# Shaping a minibinder against L-2,4-diaminobutyric acid acetyltransferase

The target was L-2,4-diaminobutyric acid acetyltransferase, an enzyme of the bacterial pathway that makes the osmolyte ectoine. Its binding site combined a helical surface, aromatic strand residues and the surrounding loops. The starting binder, 77 residues long, met this site with two helices.

Target sequence: MTSPDRTSTLPEVSYRAPRLADATQVHALVDACKPLDLNSVYAYMLLCTHFADTCAIAEQDGRPVGLVSGYLEPSTSGVLFIWQVAVSPTVRGRGVAKRLLEEVLDRPACRHVHHLETTITPSNEASWSLFRAFARDRNTNFHDSTLFRSEDFGTDDHEEEQLVRIGPF

Starting binder: GELSLQERALYELIFDMMLSKVLKHKKENGEFSEELFEKYAKMAVERAKKMSKNPEAIEELAEEIKKEKREKIKKEN

All structures and effects on binding were computed, with each call resting on a model's assessment of the interface and none on measurement. Each variant was compared with the parent, the best design up to that point. Substitutions always refer to the binder.

## 1. L10V and D16T

L10V with D16T was predicted to be unfavorable for binding. On helix 1, V10 still touched target F51, Y71 and P74. T16 stayed against target A43 but lost the aspartate's hydrogen bonds to target N39 and S40. That loss was the likelier cause, though neither substitution was tested alone.

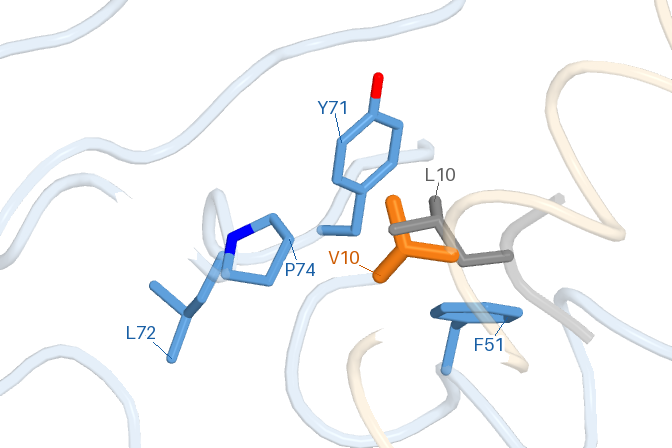
L10V beside target F51, Y71, L72 and P74, with the old side chain gray, the new one orange and target residues blue. These views use one predicted model apiece and draw its polar contacts as dashes; some don't hold up in repeat predictions, and the text doesn't count them.

## 2. Q6E

After Q6E, the predicted affinity was about the same, and the parent stayed. Q6, early in helix 1, had hydrogen-bonded to the backbone of target H50 and rested against target F51. Glutamate, normally unable to donate a hydrogen bond, made no lasting contact. The glutamine's interactions seemed dispensable, or were offset by new ones, including a salt bridge from binder K24 to target D37.

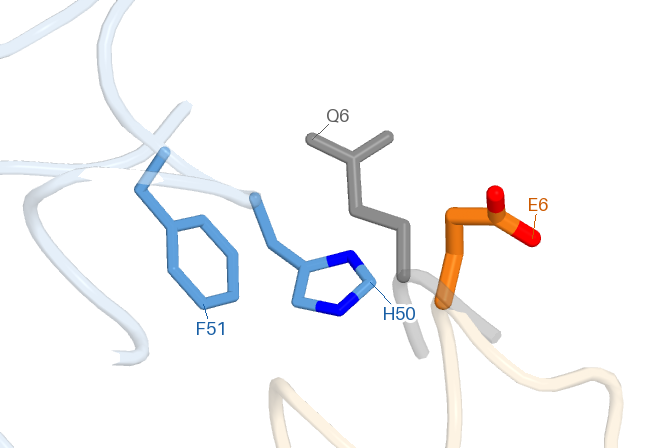
Q6E beside target H50 and F51.

## 3. S20M and M51V

Following S20M and M51V, the computed affinity increased greatly. S20 on helix 1 had only grazed target L38 and N39, whereas the longer methionine lay against target S40. On helix 2, V51 gave up contact with target Y71 but kept the backbone hydrogen bonding to target S75. Binder Y40 also gained a hydrogen bond to the backbone of target F153.

Better filling near target S40 and a closer-fitting second helix were both possible explanations. The two substitutions were carried forward together.

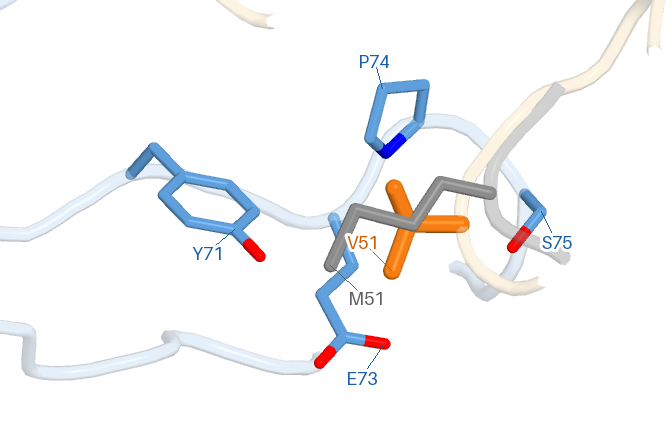
M51V beside target Y71, E73, P74 and S75.

## 4. D16W and K39Y

With D16W and K39Y, the modelled interface was plausibly far less stable, and no reliable bound arrangement emerged. Tryptophan put a bulky ring where aspartate had hydrogen-bonded to target N39 and S40. Tyrosine replaced a flexible helix 2 lysine that had reached target E151 and D152. Either could have spoiled the fit.

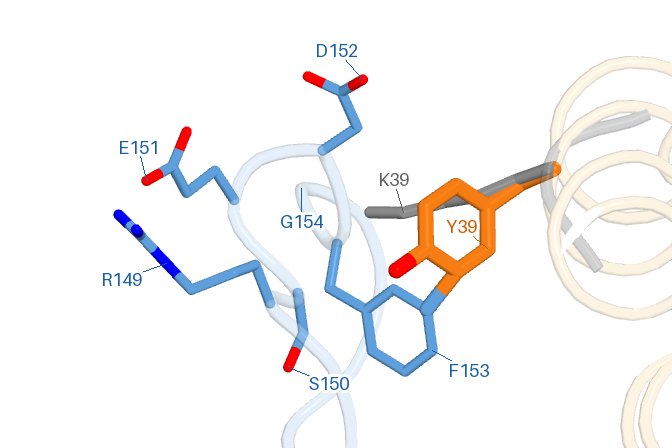
K39Y beside the target stretch from R149 to G154.

## 5. Q6Y

Q6Y had essentially no predicted effect on binding and was not kept. Tyrosine retained the contact with target F51, and its backbone hydrogen-bond partner on the target was L72 in place of H50. As with glutamate, the position appeared tolerant.

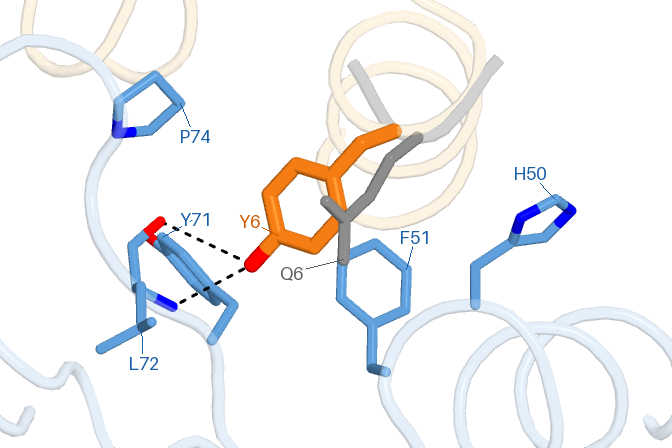
Q6Y beside target H50, F51, Y71, L72 and P74.

## 6. L10F, D16E, H25Q and S52K

After L10F, D16E, H25Q and S52K, the expected affinity was much lower, and the binder could not be placed with confidence. L10 had nestled among target F51, Y71, P74 and W83, where phenylalanine may have been too large. E16 kept the charge but lengthened the side chain, perhaps misaligning its hydrogen bonds. Binder H25 and S52 had been peripheral, making them weaker suspects.

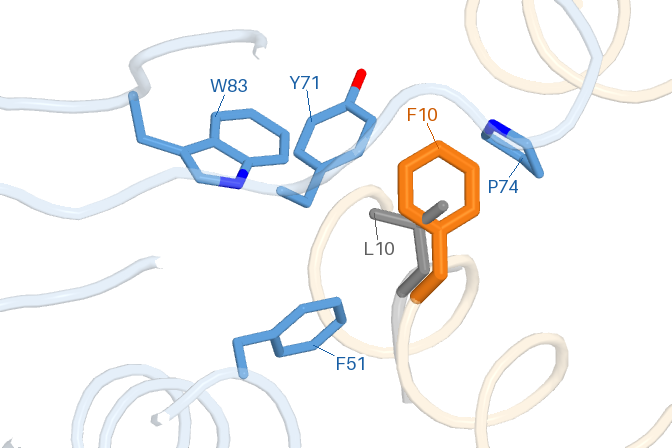
L10F among target F51, Y71, P74 and W83.

## 7. L10I and K50N

Predicted affinity decreased sharply following L10I and K50N, with no dependable model of the complex. Isoleucine branches closer to the backbone than leucine and may have fitted the aromatic patch poorly. Binder K50 had bonded to target S75 through its backbone, which asparagine could also do, although asparagine favors helices less. The contacts did not settle the cause.

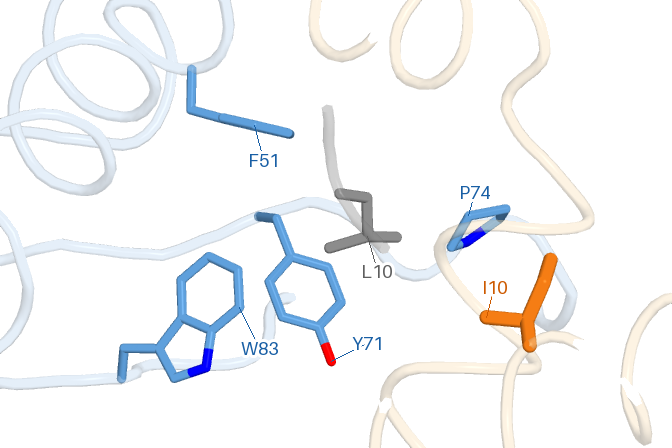
L10I, laid onto the parent's pose, among target F51, Y71, P74 and W83.

## 8. L10G, M17K, M20G and K21R

The modelled interface after L10G, M17K, M20G and K21R was plausibly much less stable, and the binder's position became uncertain. The glycines removed contacting side chains and probably loosened helix 1. K17 introduced a charge where methionine had touched target W83. R21 kept the positive charge that had paired with target D37 and E161, but changed its shape.

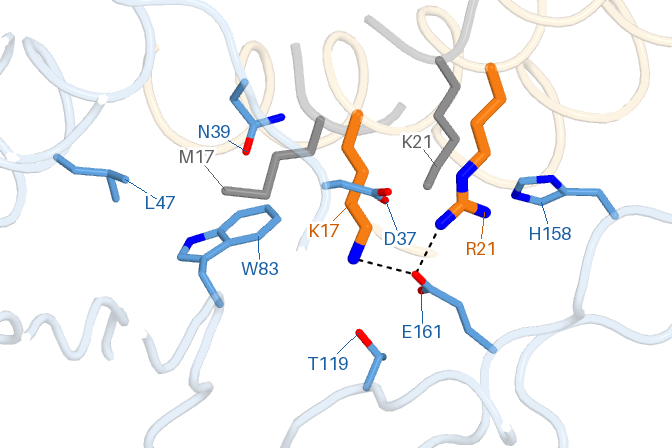
K21R and M17K near target D37, W83, H158 and E161.

## 9. D16S, M17I, R47I and K50I

D16S, M17I, R47I and K50I together were computed to be strongly unfavorable, yielding no trustworthy pose. Serine lacked the charge and reach that D16 had offered target N39 and S40, and I17 reshaped the side chain facing target W83. The other isoleucines removed charges from helix 2. No single substitution could be blamed.

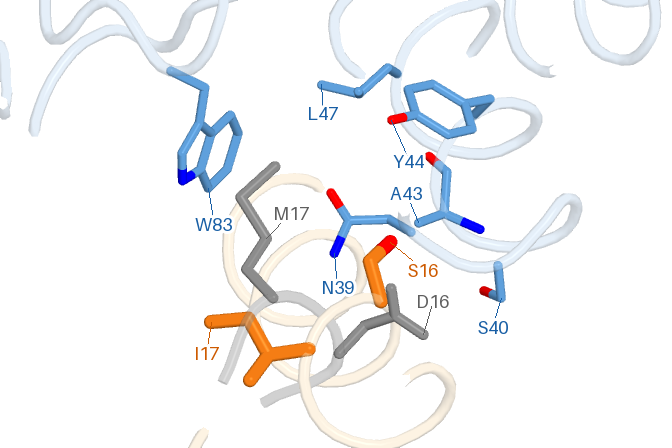
D16S and M17I, laid onto the parent's pose, near target N39, S40, A43 and W83.

## 10. Q6N and M18E

After Q6N and M18E, the predicted affinity was lower. N6 still hydrogen-bonded to target H50. On helix 1, M18 had leaned against target F148, while its replacement brought a negative charge close to target E161. Binder K21 also lost its salt bridge to target D37. Given the tolerance of position 6, charge repulsion was the more plausible explanation.

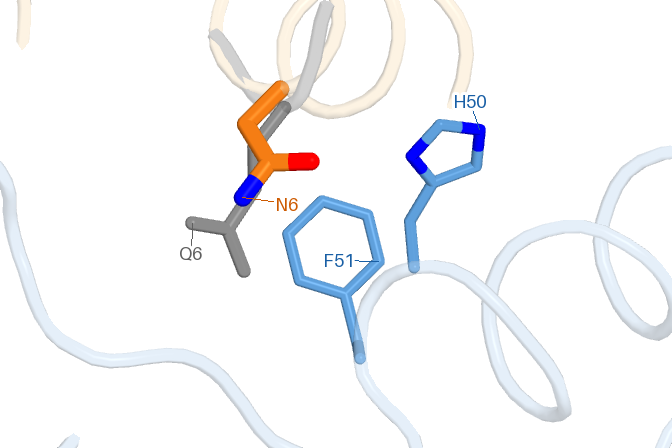
Q6N beside target H50 and F51.

## 11. F15L

Following F15L, the computed affinity increased, and this variant became the parent. Neither side chain at this helix 1 position consistently touched the target, although binder E7 gained contact with target P74. The contacts did not really explain the gain, which may have reflected how the binder's own helices settled.

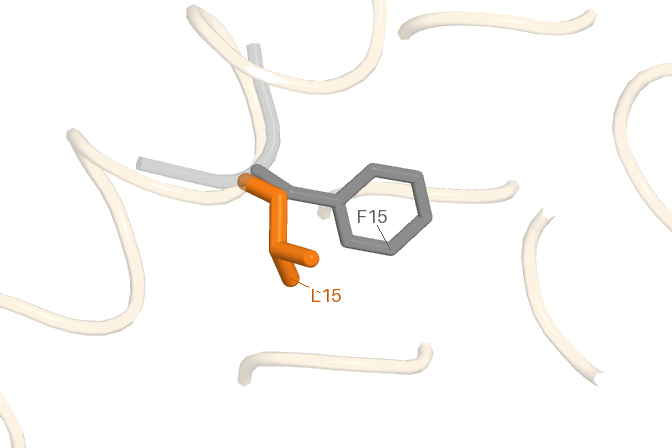
F15L, with no target residue near enough to be drawn.

## 12. A9N

With A9N, the modelled interface was plausibly less stable. Asparagine touched target H50 and F51 just as alanine had, but neighboring binder L10 lost contact with target F51. A larger, polar side chain probably sat less well at this close approach.

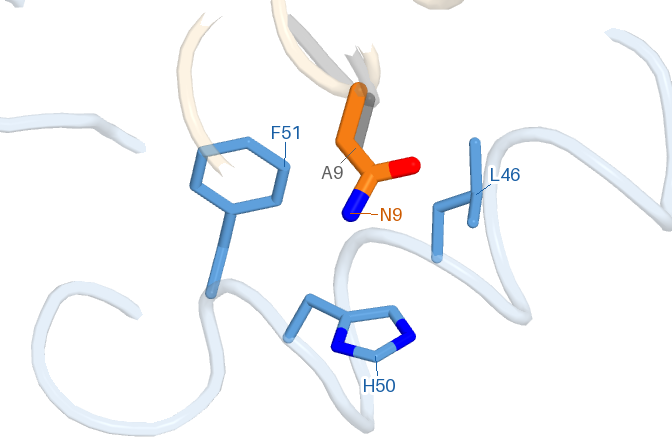
A9N beside target L46, H50 and F51.

## 13. E12Q

E12Q was predicted to be unfavorable. On helix 1, E12 had both hydrogen-bonded to target Y42 and lain against it, whereas glutamine only brushed target Y42 and L46. Since the two are nearly the same size, the carboxylate was probably the better partner for the tyrosine hydroxyl.

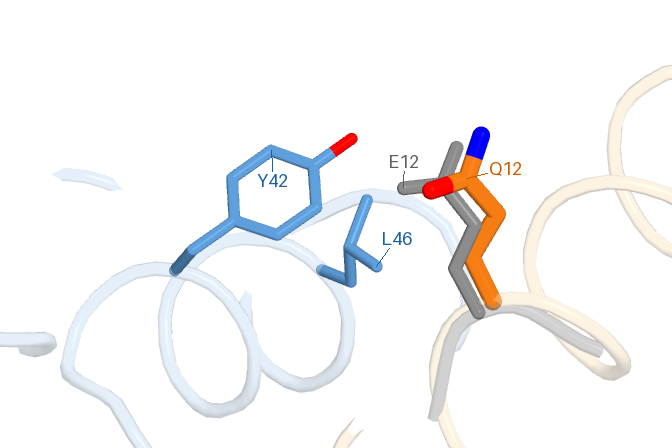
E12Q beside target Y42 and L46.

## 14. L5M and R47A

After L5M and R47A, the expected affinity was lower. M5 made fuller contact with target H50, but on helix 2, A47 scarcely reached target F148, which the long arginine had lain against. Binder L10 also lost contact with target F51. The added contact apparently did not repay these losses.

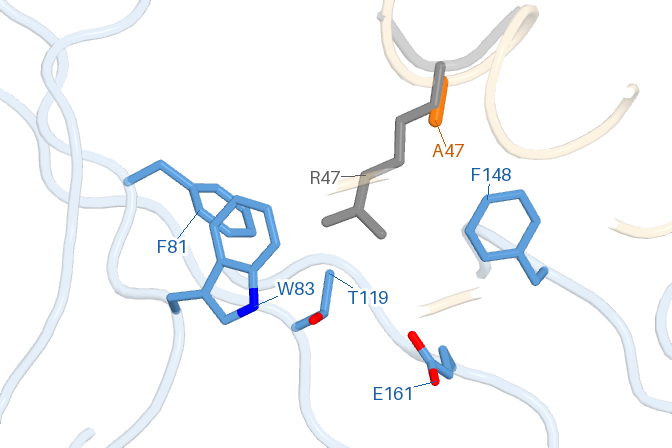
R47A near target F81, W83, T119, F148 and E161.

## 15. A9I and L36Y

Predicted affinity decreased greatly following A9I and L36Y. I9 added target L46 to its contacts with target H50 and F51, while Y36 on helix 2 lost the leucine's faint touch on target F153. Binder E12 lost its hydrogen bond to target Y42, and binder K21 its contacts with target F153 and H158. Extra bulk at position 9 may have shifted helix 1, though L36Y could also have contributed.

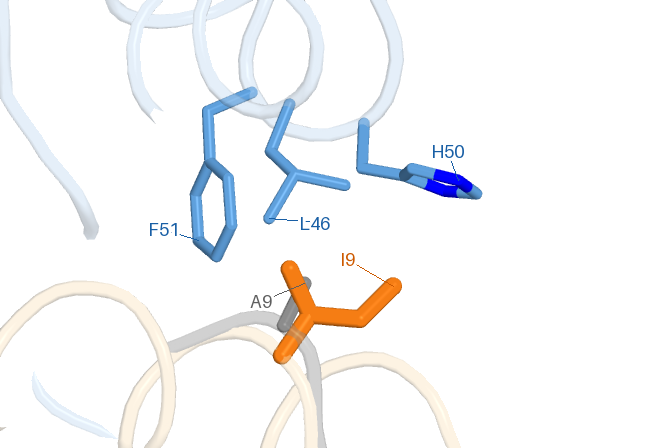
A9I beside target L46, H50 and F51.

## 16. L10Y, D16L, M18W and S52N

The modelled interface after L10Y, D16L, M18W and S52N was plausibly far less stable, with no credible placement of the binder. L16 could not reproduce the side-chain hydrogen bonds to target S40. Y10 and W18 may have crowded the surfaces around target F51 and F148, respectively. Binder S52, in a loop, had made little contact.

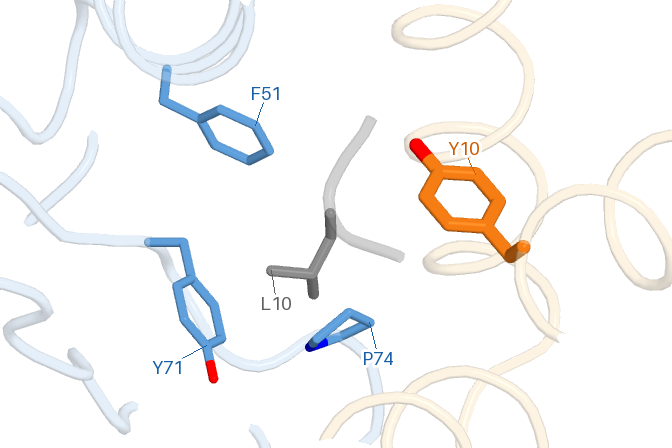
L10Y, laid onto the parent's pose, beside target F51, Y71 and P74.

## 17. Q6Y, I14F, M17Q and Y40K

Q6Y, I14F, M17Q and Y40K together were computed to be favorable and were kept. Y6 again touched target F51 and bonded to the backbone of target L72. On helix 1, F14 reached target Y71 as well as W83, where isoleucine had met only the latter. Q17 preserved the contact with target W83, while K40 gave up the tyrosine's interactions with target F153.

Because Q6Y alone had been neutral in an earlier parent, the wider aromatic contact of F14 was an attractive explanation, but it was never isolated.

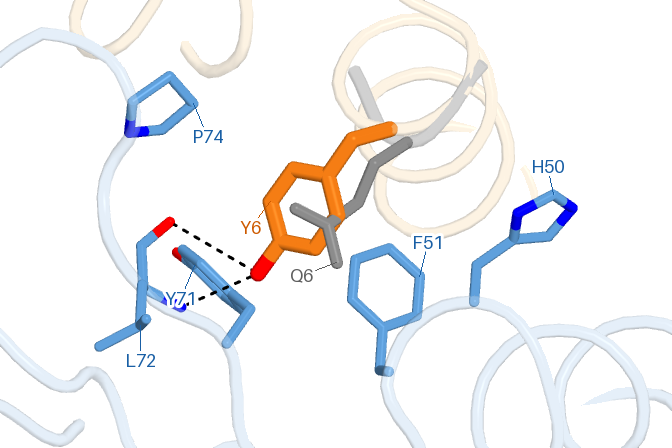
Q6Y near target H50, F51, Y71, L72 and P74.

## What this target wants from a binder

Variant 17 was the best design overall, with a confidently modelled interface and predicted binding far better than the start. It carried Q6Y, I14F, F15L, M17Q, S20M, Y40K and M51V.

Final binder: GELSLYERALYELFLDQMLMKVLKHKKENGEFSEELFEKKAKMAVERAKKVSKNPEAIEELAEEIKKEKREKIKKEN

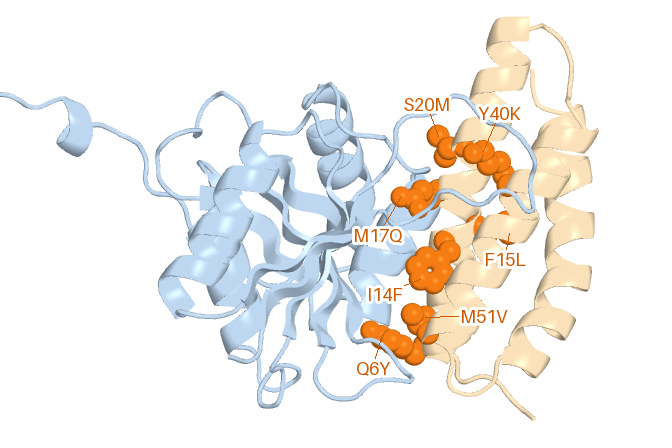
The final complex, with the target pale blue, the binder pale orange and side chains that differ from the start as orange spheres.

The predictions favored an interface carried mainly by helix 1. Its nonpolar face used a small A9 against target H50 and F51, with L10, L13 and F14 covering the patch around target F51, Y71, P74 and W83. Its polar anchors were E12 for target Y42, D16 for target N39 and S40, and K21 for target D37, with M20 lying beside target S40. Helix 2 added the long R47 side chain and backbone hydrogen bonding from V51 to target S75. Position 6 was permissive, and leucine was preferred to phenylalanine at position 15, away from the target.

The predictions argued against enlarging A9, neutralizing E12, shortening R47 or placing an acid at position 18 near target E161. Every variant that replaced L10 or D16 also fared worse. Only the cases against A9N and E12Q came from single substitutions, so the other cautions remained inferences from combined changes.